# Interface mutations in a minibinder for an MmcQ/YjbR family protein

The target was an MmcQ/YjbR family DNA-binding protein from Euryhalocaulis.

Target sequence: MTLDEFNAACGALQATDLTHPFGPETFIWKVGGKMFAGGSQPAGQGFAKVSFKVPDDTFEILTQEDGVIPAPYMARAKWIQVATADGMANDAIADYLAFSHKTYAAKLTRAKRAELGLD

Starting binder sequence: MSEEIRKERRAVESIREVLFGNPPPRTYEDTIRKFYRYVESLIRDVAERLKNGDEDLEELARRLRRLLEQRDVLKDILEDAEEDD

The two are predicted to dock like this:
């Protein structure tokens, strides 16, 4: 998945915001102020390393695959990182991004979800 | 000033490698907690400079905003790690 494809997939989800707290090459996507995905493009590469939350049983299966590792900072929370260009198909990444987004949107207060049109 | 900025830049580069770079050290949670505390100390320092009016107010405000954004992301990471414990 390219960085542009990653950003398009995250931006298509409802009530999302993009920030760059660690520099212009890093991409932190939030829903209602909650981080649900992160991405970075390694120098000289045509793909992005992308990280997001997956279901617990899915985490155990996916991290056995080449090019998918436990996310370096979020393995206990069952985040994975797609660390290579061929680590995961783009449509699978988009489905897991939607799952991660839904999981963190559910952690927002009822008032915040109503404000953002999340339901 | 110049040395303080270079230290901050190196710290941001280090945390960027942990979050998005090559495989991190085995104790990446400890690295994130150390950086979180460092960011908090920088926030306190910049806030004090704003209160005292010692430097360019607009530049201090922009730096504070960025530090607060960094802290918020690090806090989310640390909170998610504890919730799944």
């Amino acid at each position: 998945m390219t960085l542009d494809e990653f950003n398009a997939a995250c931006g298509a989800l409802q009530a999302t915001d993009l920030t760059h707290p660690f520099g212009p090459e890093t991409f932190i996507w939030k829903v209602g102020g909650k981080m649900f995905a992160g991405g970075s493009q390694p120098a000289g590469q045509g793909f992005a390393k992308v990280s997001f939350k997956v279901p617990d049983d899915t985490f155990e299966i996916l991290t056995q695959e080449d090019g998918v590792i436990p996310a370096p900072y979020m393995a206990r929370a069952k985040w994975i990182q797609v660390a290579t260009a061929d680590g995961m198909a783009n449509d699978a990444i988009a489905d897991y991004l939607a799952f991660s987004h839904k999981t963190y949107a559910a952690k927002l207060t009822r008032a915040k979800r109503a404000e953002l049109g999340l339901d | 000033m110049s040395e303080e900025i270079r230290k901050e830049r190196r710290a941001v580069e280090s945390i960027r490698e942990v979050l998005f770079g090559n495989p991190p050290p085995r104790t990446y949670e400890d690295t994130i907690r150390k950086f979180y505390r460092y960011v908090e100390s920088l926030i306190r320092d910049v806030a004090e400079r704003l209160k005292n009016g010692d430097e360019d107010l607009e530049e201090l405000a922009r730096r504070l905003r960025r530090l607060l954004e960094q802290r918020d992301v690090l806090k989310d990471i640390l909170e998610d790690a504890e919730e799944d414990d």

All structures and outcomes below were computed predictions, and none was tested experimentally.

## The nonpolar face and the C-terminal tail

Against the starting sequence, Ile77Tyr was predicted to give a poorer binder. In binder helix 3, Ile77 had rested against target Tyr73 and Met74. The mutant could not be placed reliably on the target, so it remained an inference that the larger ring crowded this site. The starting sequence stayed as the parent sequence.

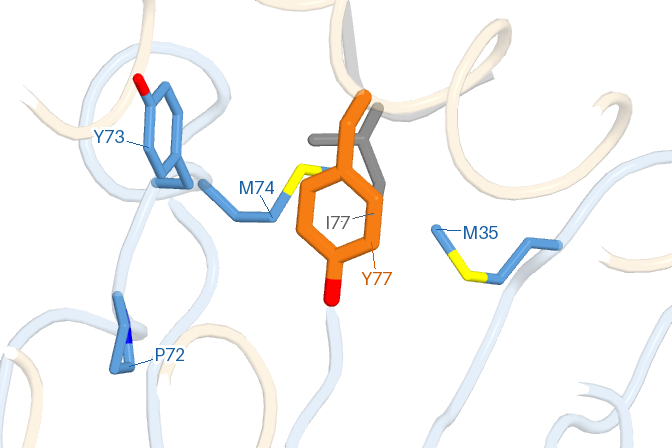
Ile77Tyr near target Met35, Tyr73 and Met74, with the old side chain in gray, the new one in orange and target residues in blue. These views use one predicted model apiece and draw its polar contacts as dashes; the description keeps to bonds found in a majority of the models.

Phe20Gln/Ile32His rendered the modelled binder far less sticky toward the target and was discarded. Binder Phe20 had covered target Thr26, Ile28, Gly39 and Ser40, while binder Ile32 met target Tyr73. No dependable binding geometry emerged. Burying polar groups in place of nonpolar ones was probably costly, although neither mutation was tested alone.

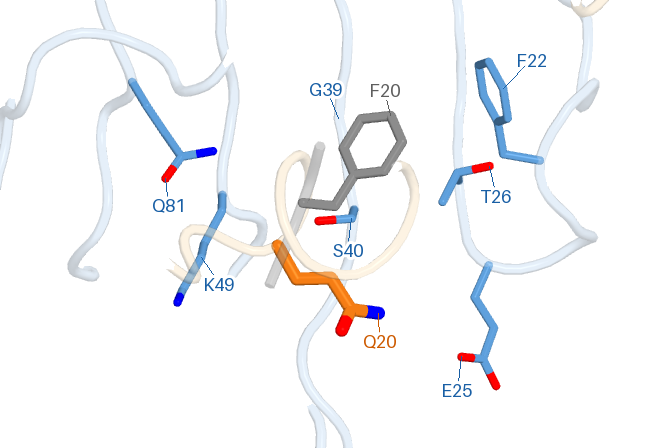
Phe20Gln near target Thr26, Gly39, Ser40 and Lys49.

For the Asp85Gly design, predicted affinity stayed about level with the parent sequence. The binder's last residue only grazed target Arg76 in either form, suggesting that its acidic side chain contributed little. Asp85 was retained.

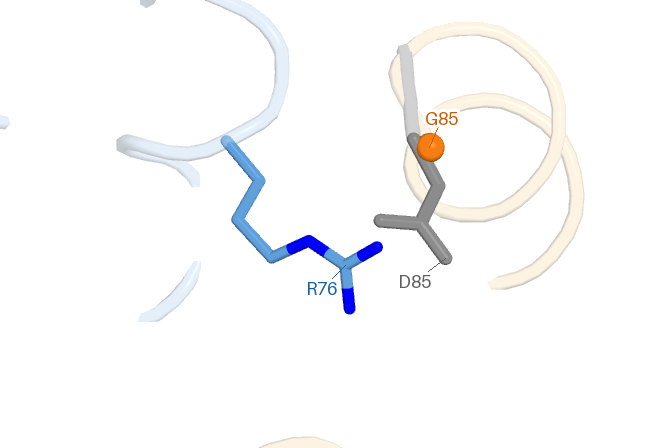
Asp85Gly beside target Arg76.

Leu19Val/Asp85Asn, modelled in complex with the target, was seemingly a weaker binder and was not kept. In binder helix 1, Leu19 had reached both target Phe22 and Tyr73. The mutant's placement was uncertain, but the shorter valine may have spanned these rings less well. An effect of the tail mutation could not be excluded.

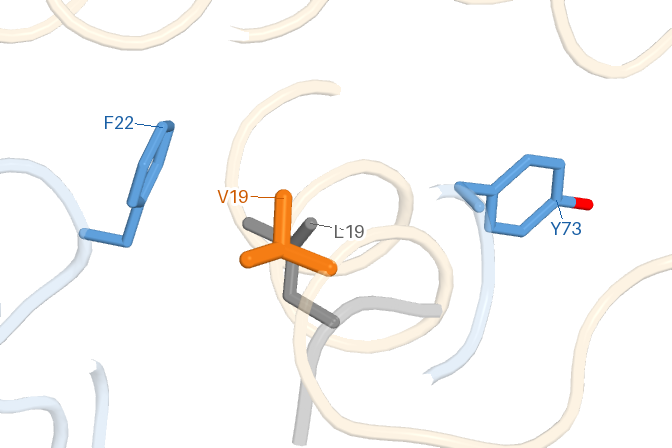
Leu19Val with target Phe22 and Tyr73.

Leu19Lys/Tyr28Arg was predicted to bind more poorly than the parent sequence, which was retained. Both original binder residues had leaned on target Tyr73. The new complex was too uncertain to interpret, although two positive charges plausibly suited this aromatic patch less well than leucine and tyrosine had.

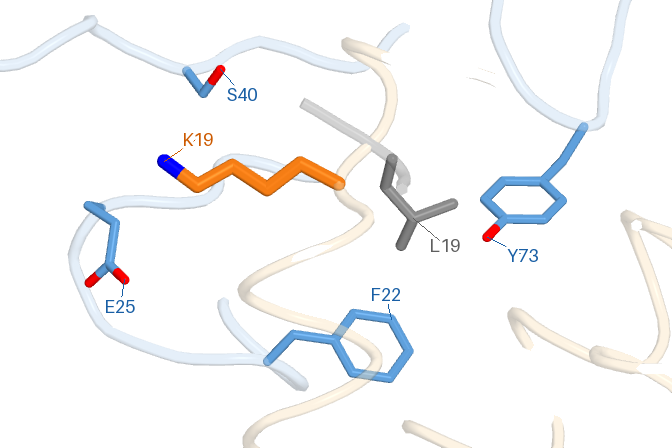
Leu19Lys among target Phe22, Glu25, Ser40 and Tyr73.

## The helices around target Phe22 and Tyr73

Val12Ala made the binder far stickier in the prediction, and this design became the parent sequence. The smaller helix 1 side chain still touched target Phe22, but nearby contacts shifted. Binder Arg16 left target Thr26 and the Phe22 backbone to form a salt bridge with target Glu25. Binder Leu19 also left that phenylalanine, and its backbone gained a hydrogen bond to target Gln81. Alanine, which is compact and favors helices, may have let helix 1 settle more comfortably.

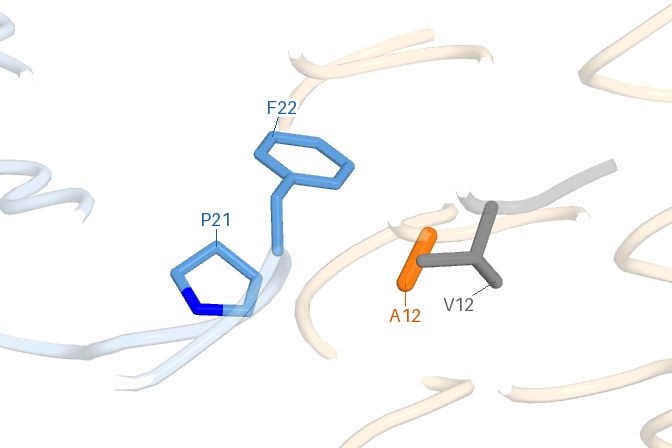
Val12Ala beside target Pro21 and Phe22.

With Leu19Pro/Pro24Ala, computed affinity fell sharply relative to the new parent sequence, and the pair was dropped. Binder Leu19 had contacted target Tyr73 and Gln81, whereas binder Pro24, in a loop, had no lasting partner. No trustworthy arrangement was obtained. Proline lacks a backbone amide hydrogen and may have distorted helix 1.

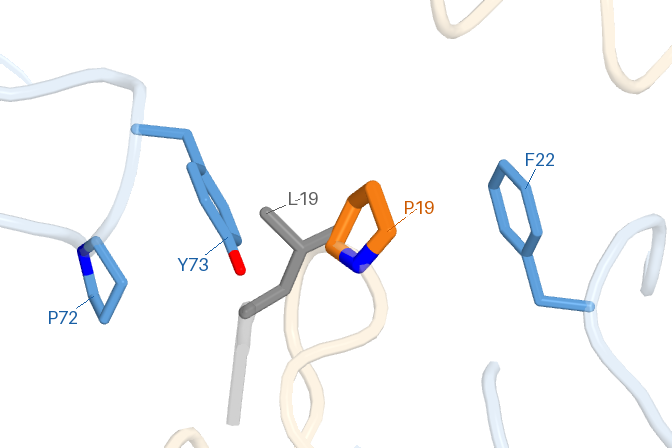
Leu19Pro near target Phe22, Pro72 and Tyr73.

The modelled Ile15Met/Asp80Glu design appeared to be a much weaker binder and was set aside. Binder Met15 preserved the contact with target Phe22. In binder helix 3, Glu80 kept the hydrogen bond to target Tyr104, reached target Met74 and added a salt bridge to target Lys107. However, binder Arg16 lost its salt bridge, and binder Phe20 and Thr31 separated from target Thr26 and Tyr73, respectively. These losses may have outweighed the local gains.

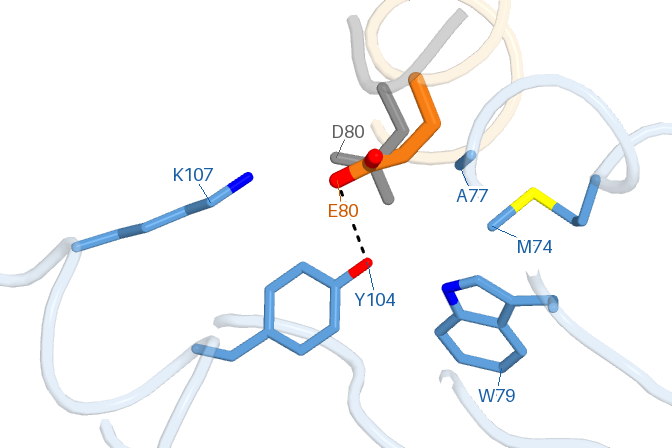
Asp80Glu with target Met74, Ala77, Tyr104 and Lys107.

Against the parent sequence, Pro23Trp/Thr31Met was predicted to give a far poorer binder and was rejected. Binder loop position 23 had no persistent target contact before or after, and Met31 in helix 2 lay against target Tyr73 as threonine had. Binder Asn22 gained a hydrogen bond to target Lys49. This apparently did not compensate for binder Arg16 leaving target Glu25 and binder Asp84 losing its hydrogen bond to the target Ala77 backbone.

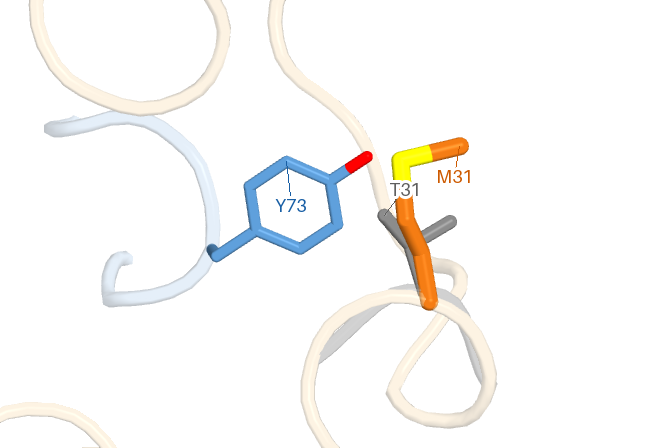
Thr31Met beside target Tyr73.

Arg16Asn/Val73Pro rendered the binder much less sticky in the model and was not carried forward. Binder Asn16 hydrogen-bonded to target Thr26 but, being neutral, could not replace the salt bridge to target Glu25. Binder Val73 had fitted against target Phe22, Ile28 and Met35, whereas proline met target Pro21 and Phe22. Proline may also have strained helix 3, but the effects of the two mutations were not separated.

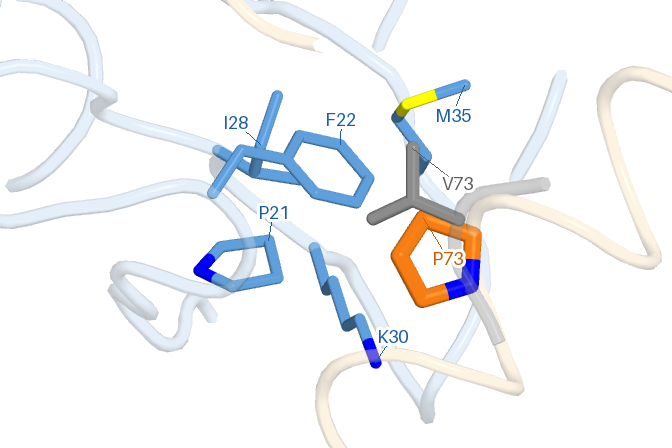
Val73Pro among target Pro21, Phe22, Ile28 and Met35.

For Thr31Val, predicted affinity fell steeply, so threonine was retained. Valine still touched target Tyr73, and binder Ile77 gained contact with target Met35, but binder Arg16 again lost target Glu25. Valine resembles threonine in shape but lacks its hydroxyl, as did the earlier methionine. This suggested a role for that group, although the local contacts did not explain the size of the effect.

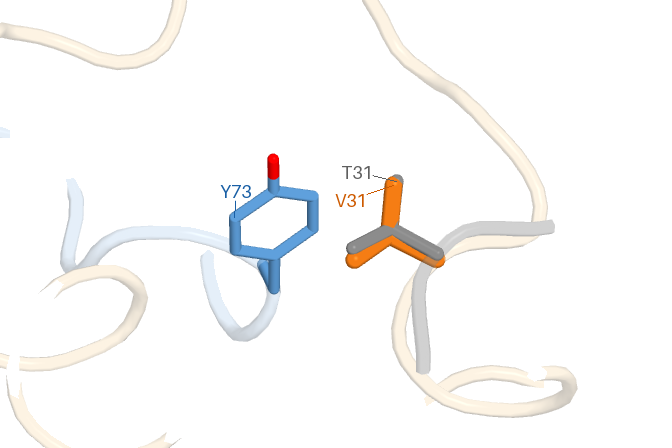
Thr31Val beside target Tyr73.

## Target Pro21, Lys49 and the surrounding surfaces

Ala12Val/Arg66Thr, modelled with the target, seemed a far weaker binder and was discarded. Binder position 12 stayed on target Phe22, while Thr66 in helix 3 only brushed target Pro21, where arginine had rested. Binder Arg16 returned to target Phe22 and Thr26, and the binder backbone lost hydrogen bonds to target Gln81 and Lys49. This partial reversal of the Val12Ala rearrangement agreed with a preference for alanine, though threonine may have contributed.

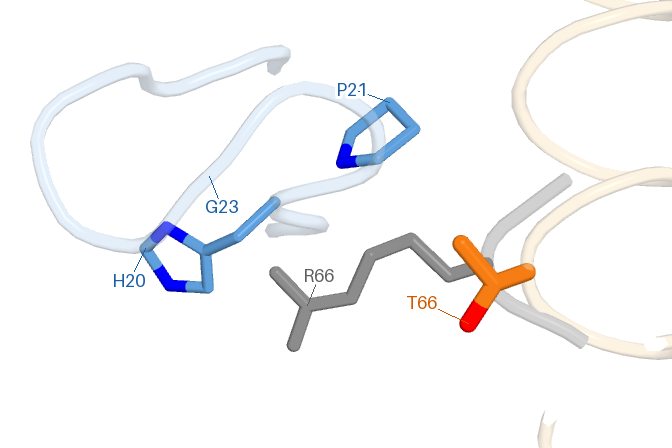
Arg66Thr near target His20, Pro21 and Gly23.

Gly21Leu was predicted to leave the binder poorer than the parent sequence, so glycine stayed. At this loop position, glycine had scarcely reached target Lys49, whereas leucine bonded to it through the backbone and contacted target Pro42. However, binder Phe20 lost its own backbone bond to that lysine, and binder Arg16 shifted toward target Thr26, Ser40 and Gln41. The turn after helix 1 may have depended on glycine's flexibility.

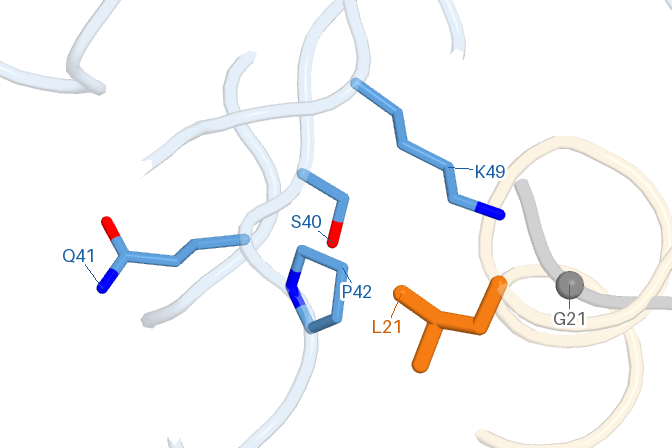
Gly21Leu with target Ser40, Gln41, Pro42 and Lys49.

Asp72Glu/Ile77Val made the modelled binder less sticky and was also dropped. Either acid at binder position 72 made only marginal contact with target Lys30. Binder Val77 kept target Met74 but no longer reached target Tyr73. Together with Ile77Tyr, this suggested that isoleucine was close to the preferred size.

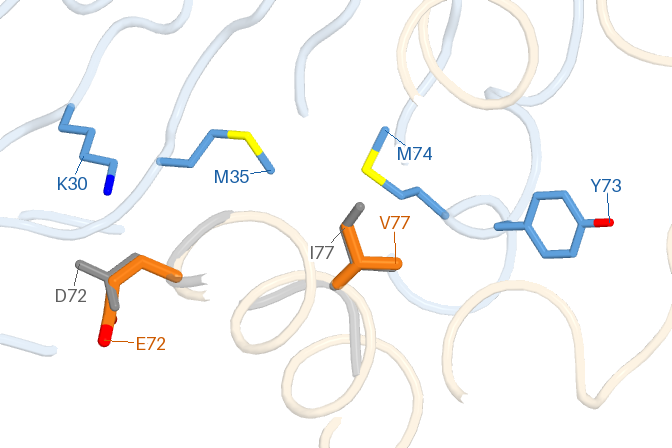
Asp72Glu/Ile77Val near target Lys30, Met35, Tyr73 and Met74.

For Thr27Gln/Arg66Asn, predicted affinity rose, and the design became the parent sequence. Binder Thr27 had lacked a stable partner, but the longer glutamine extended from its loop to target Pro72 and Tyr73 and hydrogen-bonded to the latter's backbone. Binder Asn66 kept the contact with target Pro21 and added a hydrogen bond to its backbone. Binder Asp84 lost its bond to target Ala77. Both amides appeared suited to exposed target backbone, but neither could be credited alone.

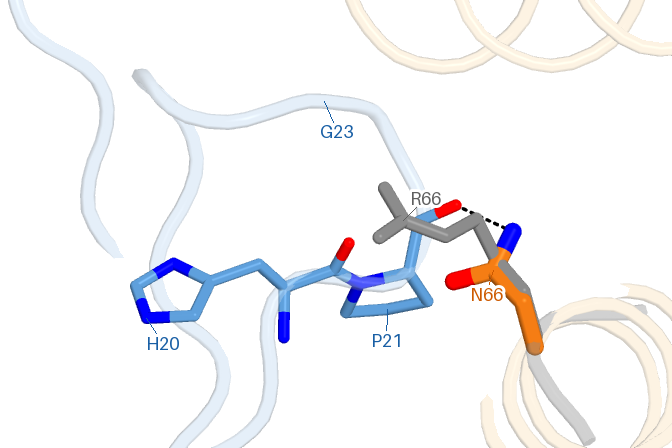
Arg66Asn near target His20, Pro21 and Gly23.

Phe20Trp/Asp84Ala, modelled in the complex, was seemingly a stronger binder than that parent sequence and was kept. Binder Trp20 preserved contacts with target Thr26, Gly38, Gly39 and Ser40 and extended over target Ile28 and Lys49. Its hydrogen bond went to target Ser51, replacing a backbone bond to target Lys49. The indole offered a broader surface and a donor that phenylalanine lacks. Binder Ala84 settled against target Arg76, which aspartate had only skimmed, while binder Asn22 engaged target Pro42 and Lys49. The share of each mutation was unresolved.

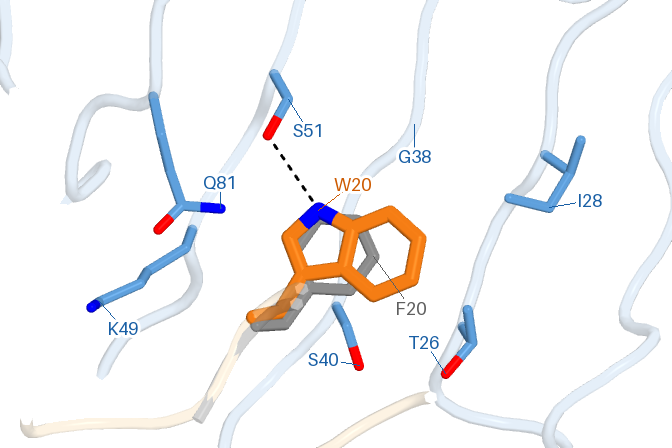
Phe20Trp among target Thr26, Ile28, Gly38, Ser40, Lys49 and Ser51.

## The whole interface

The best design carried Val12Ala/Phe20Trp/Thr27Gln/Arg66Asn/Asp84Ala. It was predicted to bind far better than the starting sequence, with a confidently modelled interface.

Final binder sequence: MSEEIRKERRAAESIREVLWGNPPPRQYEDTIRKFYRYVESLIRDVAERLKNGDEDLEELARRLRNLLEQRDVLKDILEDAEEAD

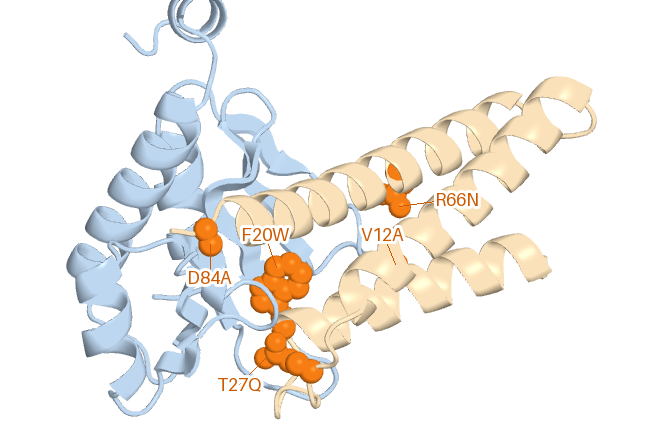
The final complex, with the target in pale blue, the binder in pale orange and side chains that differ from the start as orange spheres.

The predictions favored a closely fitted nonpolar face. Binder Ala12, Ile15 and Val73 met target Phe22, with alanine preferred over valine at position 12. Binder Leu19 and Ile32 lay against target Tyr73, and binder Ile77 against target Met35 and Met74. Binder position 20 appeared to need a large aromatic side chain over the target's strands, followed by a flexible glycine.

Around this face, the predictions favored well-placed polar groups. Amides at binder positions 27, 66 and 70 bonded to the target backbone, and binder Thr31 hydrogen-bonded to target Tyr73 in the final model. Binder Asp76, Asp80 and Glu83 engaged the target's Met35 backbone, Tyr104 and Lys107, respectively, although positions 70, 76 and 83 were never varied. Loss of the salt bridge from binder Arg16 to target Glu25 accompanied several declines, but the final model also lacked it, so it did not appear essential.

The disfavored designs put polar or charged residues on the nonpolar face, introduced proline into helices, removed the hydroxyl of binder Thr31, or changed the size of binder Leu19, Gly21 or Ile77. Several of these changes were tested only in pairs. Overall, the predictions favored new contacts that preserved the wider fit over larger side chains that gained a local partner while displacing others.